The target is a protein annotated as a toxin, from Aurantimonas coralicida; the chain shown may be just one domain of it. The site spans helical surface and the loop at the chain's N-terminus, and the binder is a 124-residue nanobody.

Target sequence: MEMADYRLSREALRDVKSIMDYTAREFGRTQADRYRAELHAAALTIVAFPRLGRPYRTSTGEFYRRHDCGRHGLFYSETDGGIVIVRILHLMMNLDDHLR

Starting nanobody: QVQLVESGGGLVQAGGSLRLSCAASRRLYFLFAMAWFRQAPGKEREFVAKIELYVYDRTYGDSVKGRFTISRDKGKNTVYLQMDSLKPEDTAVYYCAASEDVDTSVGPEDYDYWGQGTQVTVSS

Structure prediction before any mutation:
């Protein structure tokens, strides 16, 4: 088995882009780079400890785990191929509107 | 700044194989796609292959489908192009490219960083 890693869903990839664009606009490129690195380190923590995140069930019954980093929650599923991060959402968002 | 360094080019006979490597100078977590392009003398730069680094989708140019494979080394800043069943028409300078954007296409204008290129020559 090679080194463990994580994947992003298409939606999570776009979440990262939006977070980086917002952070760069509001706080500058240096802070955006730092936060990008923090999100990556949080994702690696999930890879190392897949059951660390709190269980989360959507209103439609889907099951994820949630691990928080800064002002965002990383929502993920554990698969045979490793961790898939399905969304990275701001903690003040209505999760049912964004997590499907 | 990201610096991309290609290696693995050289001279090979038709039907042979080569493996190109592209090493990025920084961690890949802020790059969302890496790609290979090639350019033969007197021709426009041609898309060869792309890998999307976190979703792991791969895209190939029509002329190389089934013969070339792009891959990534997990935990390293390296992307590979395995080139099999090489033909004289594959002769070109091969360039590694990378993008910070999530929505990259096959056009070279979508890529922010470029390597210096490595020559691949396929003899008859």
């Amino acid at each position: 088995m090679e080194m463990a890693d994580y994947r992003l869903s298409r939606e999570a990839l776009r979440d990262v882009k939006s977070i980086m664009d917002y952070t760069a606009r509001e706080f500058g490129r240096t802070q955006a780079d730092r936060y990008r690195a923090e999100l990556h380190a949080a994702a690696l923590t999930i890879v190392a400890f897949p059951r660390l995140g709190r269980p989360y069930r959507t209103s439609t019954g889907e099951f994820y785990r949630r691990h928080d980093c800064g002002r965002h929650g990383l929502f993920y599923s554990e698969t045979d191929g490793g961790i898939v991060i399905v969304r990275i959402l701001h903690l003040m968002m209505n999760l049912d509107d964004h997590l499907r | 700044q990201v610096q991309l360094v290609e290696s693995g080019g050289g001279l090979v006979q038709a039907g042979g194989s080569l493996r190109l490597s592209c090493a990025a100078s920084r961690r890949l977590y802020f790059l969302f796609a890496m790609a290979w392009f090639r350019q033969a003398p007197g021709k426009e730069r041609e898309f060869v292959a792309k890998i999307e680094l976190y979703v792991y989708d791969r895209t190939y140019g029509d002329s190389v489908k089934g013969r070339f494979t792009i891959s990534r080394d997990k935990g390293k800043n390296t992307v590979y192009l395995q080139m099999d069943s090489l033909k004289p028409e594959d002769t070109a300078v091969y360039y590694c490219a990378a993008s910070e954007d999530v929505d990259t296409s096959v056009g070279p204008e979508d890529y922010d960083y470029w390597g210096q290129g490595t020559q691949v020559t396929v003899s008859s």

Numbering runs sequentially along each chain, not by an antibody scheme. Every structure here, and every verdict on whether binding rises, falls or holds, comes from computation rather than experiment. Each step mutates the baseline, the best design so far.

Q: The binder's Y56, in CDR2, hydrogen-bonds to target D5 and rests against R7. Its D103, in CDR3, forms a salt bridge with target R14. What happens to binding with Y56E and D103Y?

A: It is predicted to fall sharply, and the complex cannot be modelled reliably. A carboxylate near D5 and the removal of R14's partner could both hurt, but this step cannot separate them.

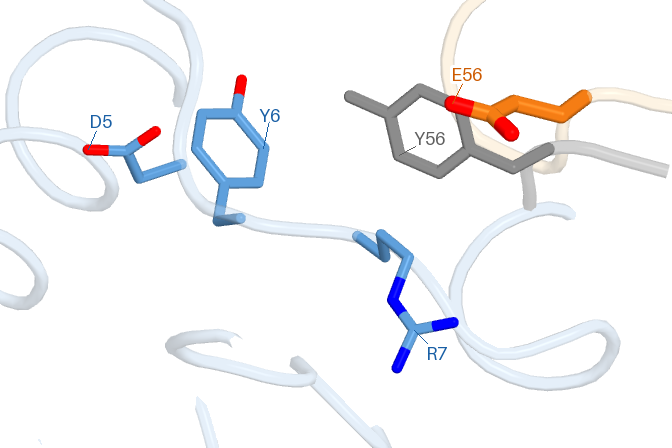
Y56E near target D5, Y6 and R7, with the old side chain gray, the new one orange and target residues blue. Dashes in these pictures mark polar contacts in a single prediction; the text counts only contacts that most of the models share.

Q: Binder Y54, in CDR2, lies against target Y6 and L8 and pairs backbone to backbone with L8. V102, in CDR3, touches target L13 and K17. Is binding better after Y54F and V102E?

A: No, it is predicted to be worse. Both positions keep their contacts, though the binder's framework residue K74 loses touch with target D5. The missing hydroxyl or a charge beside hydrophobic L13 might be responsible.

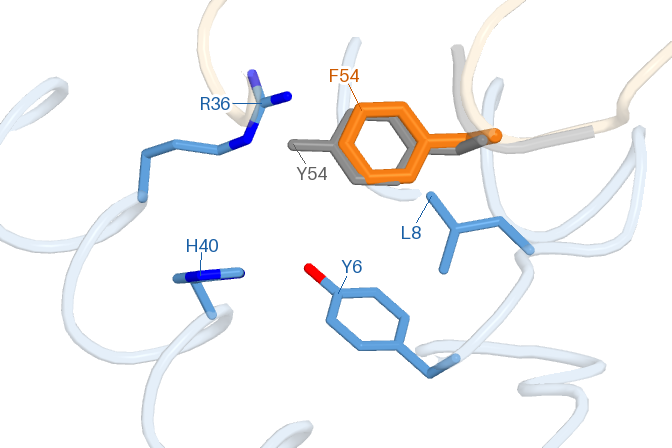
Y54F with target Y6, L8, R36 and H40.

Q: In the binder's CDR1, R27 hydrogen-bonds to target H40, and F30 grazes target R36. Suppose we introduce R27S and F30I. What happens?

A: Predicted binding stays about where it was. S27 makes no lasting contact, I30 brushes target D33, and binder G75 gains a backbone hydrogen bond to target D5. Neither original side chain seems essential, although compensation is possible.

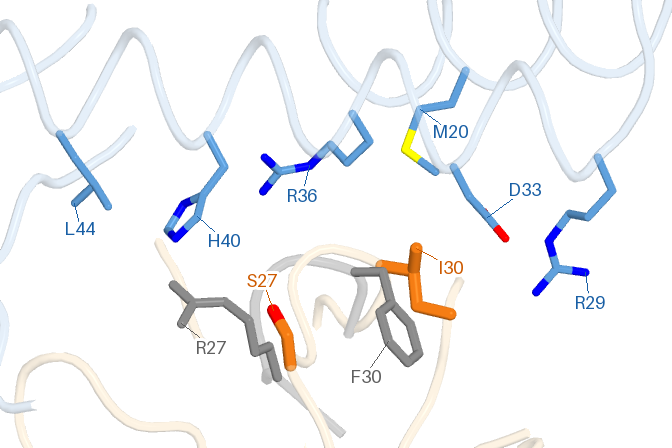
R27S and F30I with target residues including D33, R36 and H40.

Q: Now take R27T alone, again replacing the binder arginine that bonds to target H40. Does this variant lose affinity?

A: No, predicted affinity is roughly preserved. The hydrogen bond disappears with nothing in its place, suggesting that it contributes little. The starting design remains the baseline.

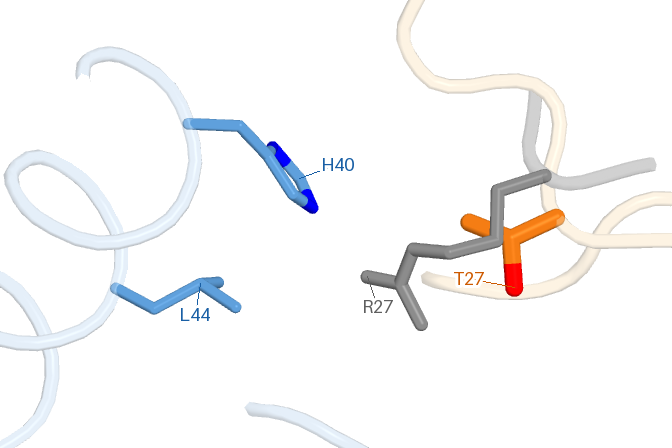
R27T near target H40 and L44.

Q: Binder F30 skims target R36, while V55, in CDR2, sits against target L13. Do F30I and V55I make the association less stable?

A: Yes, in the model they do. I30 lightly touches target R29, D33 and R36, I55 still meets L13, and binder V102 gains a backbone hydrogen bond to target R10. The contacts don't explain the loss. Since F30I was tolerated alongside R27S, suspicion falls on the extra bulk at 55.

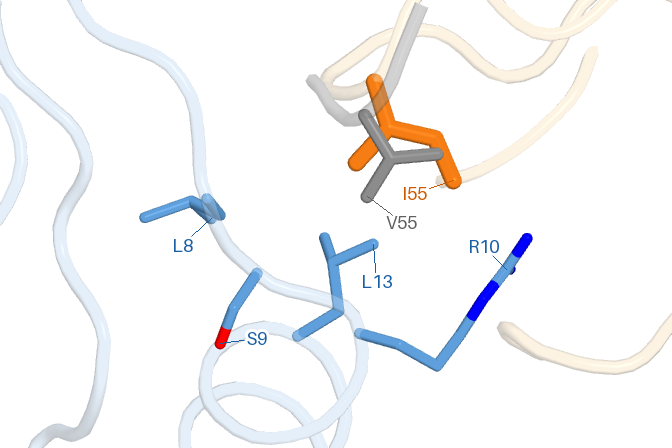
V55I with target L8, S9, R10 and L13.

Q: Return to binder Y56, with its hydrogen bond to target D5 and its contact with R7. Is the Y56D variant a stronger binder than the baseline?

A: No, it is predicted to be weaker. D56 still touches R7, but the bond to D5 is gone. Repulsion between the carboxylates probably outweighs any attraction to R7.

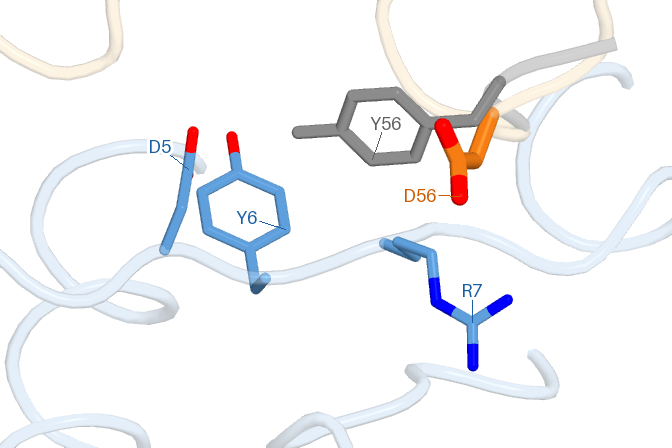
Y56D beside target D5, Y6 and R7.

Q: What happens to binding if that same binder tyrosine, next to target D5 and R7, takes a positive charge through Y56R?

A: It likely goes up, and this variant becomes the baseline. R56 keeps the contact with R7 and hydrogen-bonds to the backbone of target Y6. Arginine's long chain and hydrogen-bond donors seem to suit this loop. Its charge may also complement D5, though no salt bridge appears.

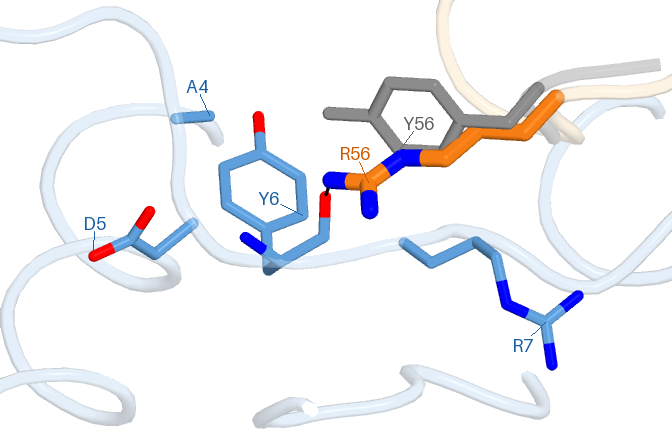
Y56R beside target A4, D5, Y6 and R7.

Q: Binder D57, in CDR2, forms a salt bridge with target R10, as D103 does with R14. Is binding better after D57T and D103F?

A: No, the prediction is far worse, with no dependable placement of the binder. Removing both acids probably leaves the arginines without their partners. Both variants lacking D103 have done very badly, but each carried another mutation, so its own importance is uncertain.

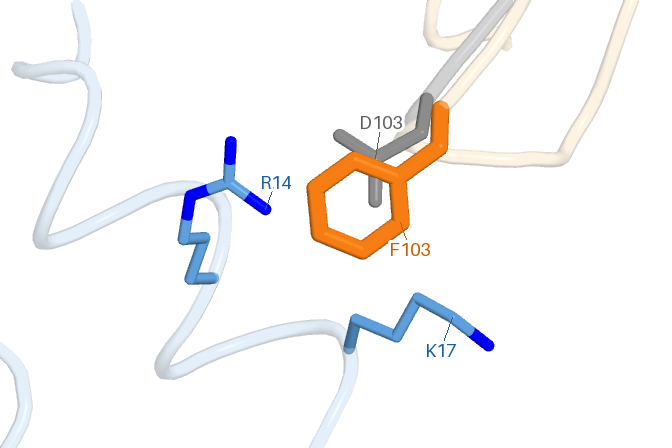
D103F near target R14 and K17, with the variant overlaid on the earlier design's pose.

Q: In the binder's CDR1, L28 has no persistent contact with the target, and F30 only grazes target R36. Suppose we introduce L28V and F30T. What follows?

A: Predicted binding increases, and both mutations join Y56R in the baseline. Neither new side chain holds on to the target. Binder K74 now touches target M3, while binder E100 loses its salt bridge to target R29. These contacts don't clearly explain the gain. Smaller, beta-branched residues may help the loop settle, but neither mutation can be credited alone.

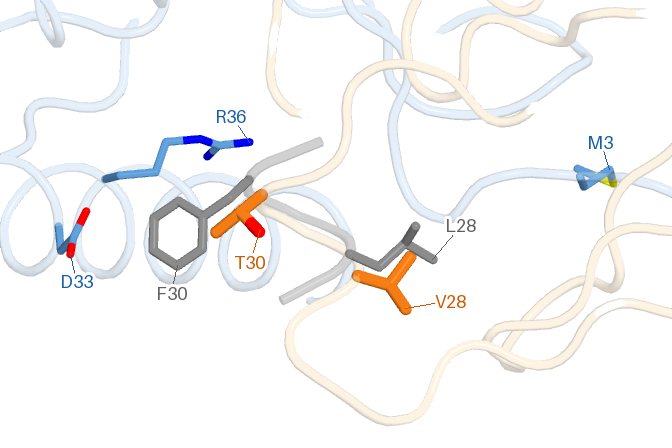
L28V and F30T with target M3, D33 and R36.

Q: In this baseline, binder Y54 hydrogen-bonds to target R36 as well as engaging Y6 and L8. L31, in CDR1, makes no regular target contact. Do L31F and Y54F cost affinity?

A: Yes, the model predicts a loss. F31 finds no partner. F54 keeps the contacts with Y6 and L8 but cannot bond to R36, and binder K74 leaves target M3. Both variants containing Y54F have fared worse, which suggests that the hydroxyl matters, although neither isolates it.

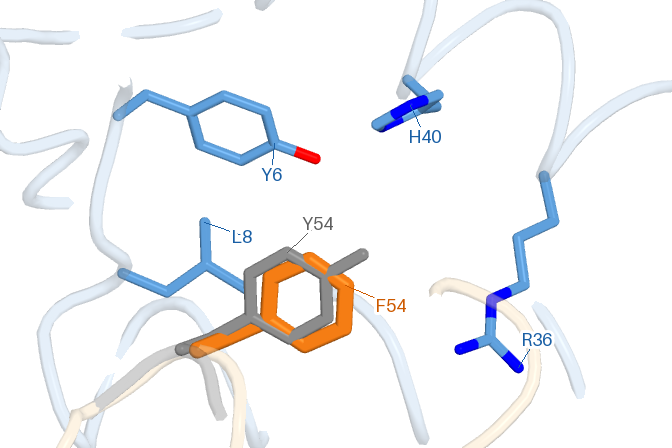
Y54F among target Y6, L8, R36 and H40.

Q: Binder V55 now nestles against target R10 and L13. Does V55D make the association less stable?

A: Yes, it is predicted to be much less stable, and no convincing complex emerges. R10 might look like a partner for aspartate, but binder E52 and D57 already serve it. Position 55 probably needs a compact nonpolar group against L13, where a carboxylate would be costly to strip of water.

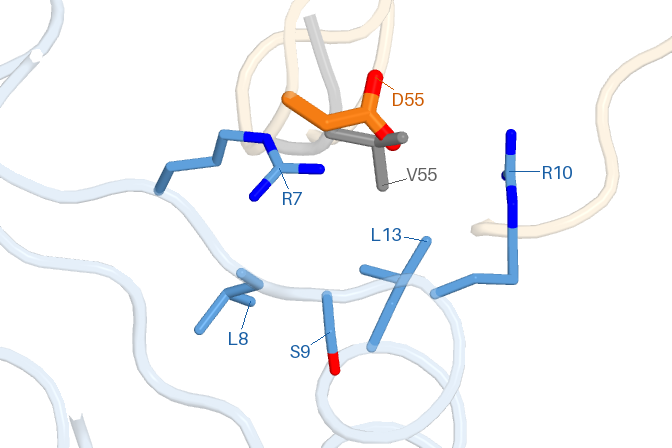
V55D with target L8, R10 and L13, the variant overlaid on the earlier design's pose.

Q: Binder L53, in CDR2, has no sustained contact with the target. Is the L53D variant a stronger binder than the baseline?

A: No, it is predicted to be far weaker. D53 also stays off the target, yet the binder repositions, losing the links from its Y54 to target R36 and from its K74 to M3. Binder V55 gains contact with target L8, and E100 a backbone hydrogen bond to K17. Leucine may support CDR2 from within, so that a charge here disturbs the neighbours that do touch the target.

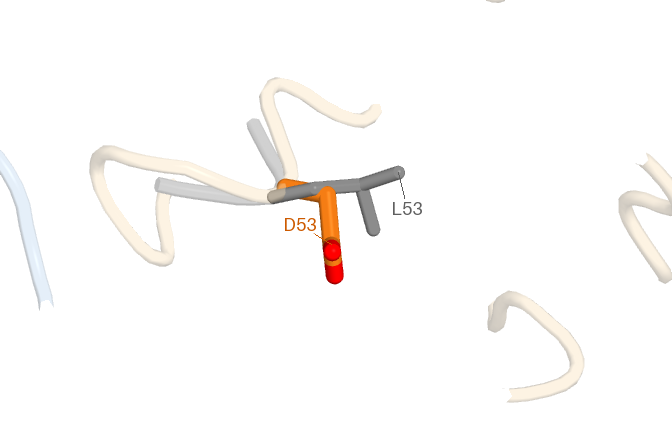
L53D, with no target residue close enough to be drawn.

Q: Asparagine has nearly the shape of aspartate, without the charge. What happens when D57N replaces the binder residue that forms a salt bridge with target R10?

A: Binding likely goes down. N57 only brushes R10, and binder K74 loses target M3. A new salt bridge from binder R27 to target D33 does not make up the difference. The charge at 57 appears to matter, in line with the variant containing D57T.

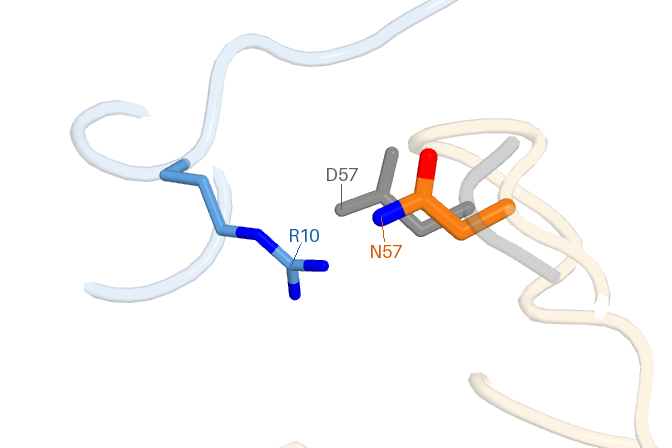
D57N beside target R10.

Q: Binder Y29, in CDR1, lies across target R36, A37 and H40, with a backbone hydrogen bond to R36. Is binding better after Y29N?

A: No, it comes out worse in the prediction. N29 reaches only H40, and the binder moves. Its T30 and F32 meet target R36 and its R56 forms a salt bridge with D5, but Y54 loses R36 and K74 loses M3. A small amide probably cannot cover the helix as a ring does.

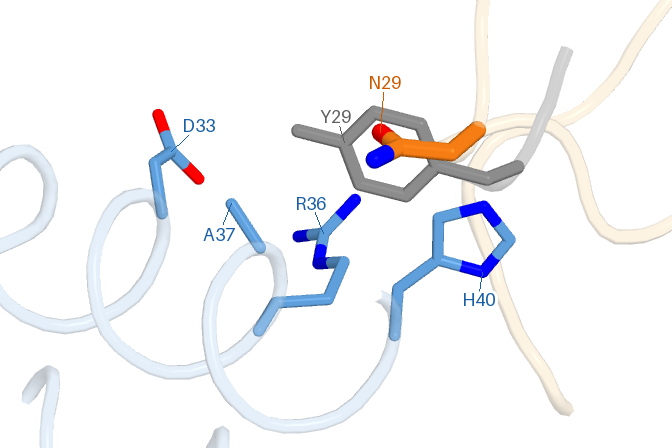
Y29N with target D33, R36, A37 and H40.

Q: Suppose we introduce Y29F instead, removing only the hydroxyl from the binder ring that covers target R36, A37 and H40. What happens?

A: Binding is expected to stay about the same, so the baseline keeps its tyrosine. F29 retains all those contacts, including the backbone bond, although the binder shifts and its K74 parts from target M3. The ring seems to be what counts, and the M3 contact looks dispensable.

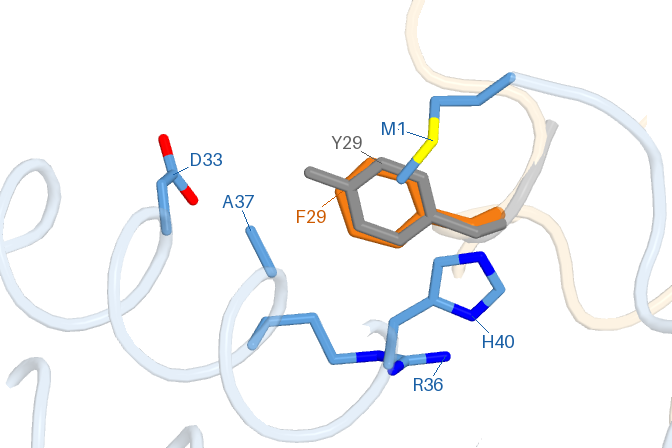
Y29F with target residues including R36, A37 and H40.

Q: Binder F32, in CDR1, leans on target L13 and V16, while Y54 engages target Y6, L8 and R36. Does a variant with F32E and Y54R lose affinity?

A: Yes, the predicted loss is large. E32 leaves the hydrophobic patch for a salt bridge with R36. R54 keeps Y6 and L8, adding hydrogen bonds to Y6 and a salt bridge to target D5. The binder is displaced: its T30 meets R36, but Y29 and position 54 lose their bonds to that residue, and K74 loses M3. The new polar links apparently cannot replace the aromatic rings, though the blame cannot be divided.

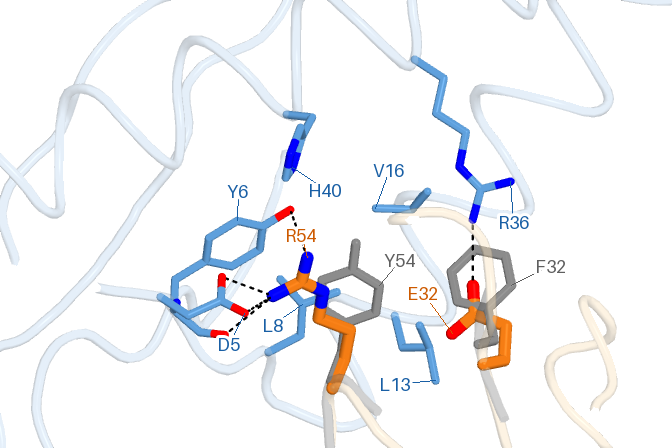
F32E and Y54R with target D5, Y6, L8, L13, V16 and R36.

Q: Binder R58, in CDR2, forms a salt bridge with target E2. D101, in CDR3, now only skims target K17. Do R58N and D101P make the association less stable?

A: Yes, computed stability falls. N58 lets go of the target, and P101 lightly touches L13 and K17. The binder settles differently, with its T30 gaining target R36 while Y54 loses R36 and K74 loses M3. The broken salt bridge or proline's constraint on CDR3 could each be the cause.

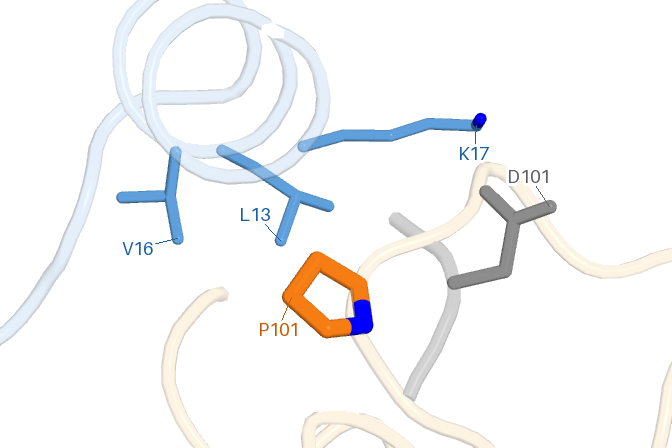
D101P near target L13, V16 and K17, with the old binder overlaid on the new pose.

Q: Binder Y29 covers target R36, A37 and H40, and R56, in this baseline, simply rests against target R7. Is the variant with Y29N and R56L a stronger binder?

A: No, it is predicted to be much weaker. N29 holds only H40, now with a hydrogen bond, and L56 still touches R7. As the binder moves, its F32 meets target R36 and its R72 pairs with D5, while Y54 loses R36 and K74 loses M3. Y29N alone did less harm, suggesting that arginine at 56 offers something beyond nonpolar contact.

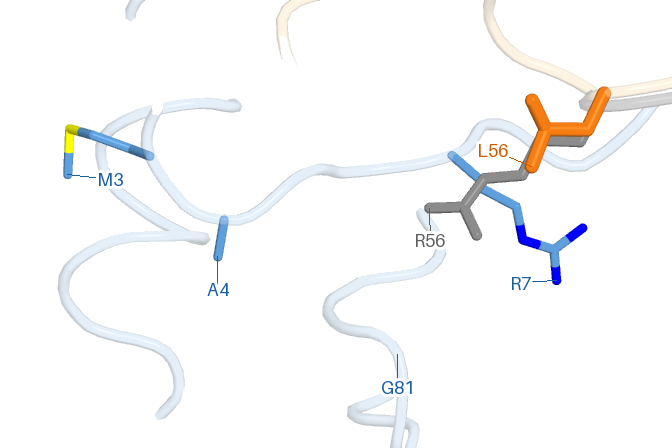
R56L with target M3, A4, R7 and G81.

The best design overall carries L28V, F30T and Y56R. It is predicted to bind far better than the starting nanobody, with moderate confidence in the modelled interface.

Final sequence: QVQLVESGGGLVQAGGSLRLSCAASRRVYTLFAMAWFRQAPGKEREFVAKIELYVRDRTYGDSVKGRFTISRDKGKNTVYLQMDSLKPEDTAVYYCAASEDVDTSVGPEDYDYWGQGTQVTVSS

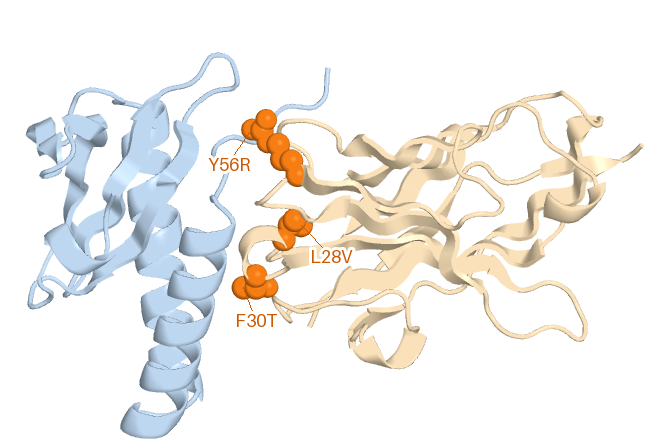
The whole final complex, with the target pale blue, the binder pale orange and the side chains that differ from the start as orange spheres.

What, then, does this target want? The predictions favor an aromatic ring at binder position 29, tyrosine or phenylalanine, across target R36, A37 and H40. They favor nonpolar cover for target L13 and its neighbours from F32, V55 and V102, and tyrosine at 54, pairing with the backbone of L8 and reaching R36. The evidence for 32, 54 and 102 comes only from combined mutations.

Around that core, the models favor arginine at 56 beside the target's N-terminal loop, and acids facing target R10: D57, accompanied by the untested E52. R58, which pairs with target E2, is prudent to keep, as is D103, though it makes no steady contact in the final model. Position 27 tolerated small polar residues, and valine at 28 with threonine at 30 helps as a pair.

The predictions argue against acids at 53, 55 or 56, against neutralizing D57, and against trading aromatic rings for polar side chains, even when new salt bridges appear. A residue that stays off the target, such as L53, may still be holding the interface in shape.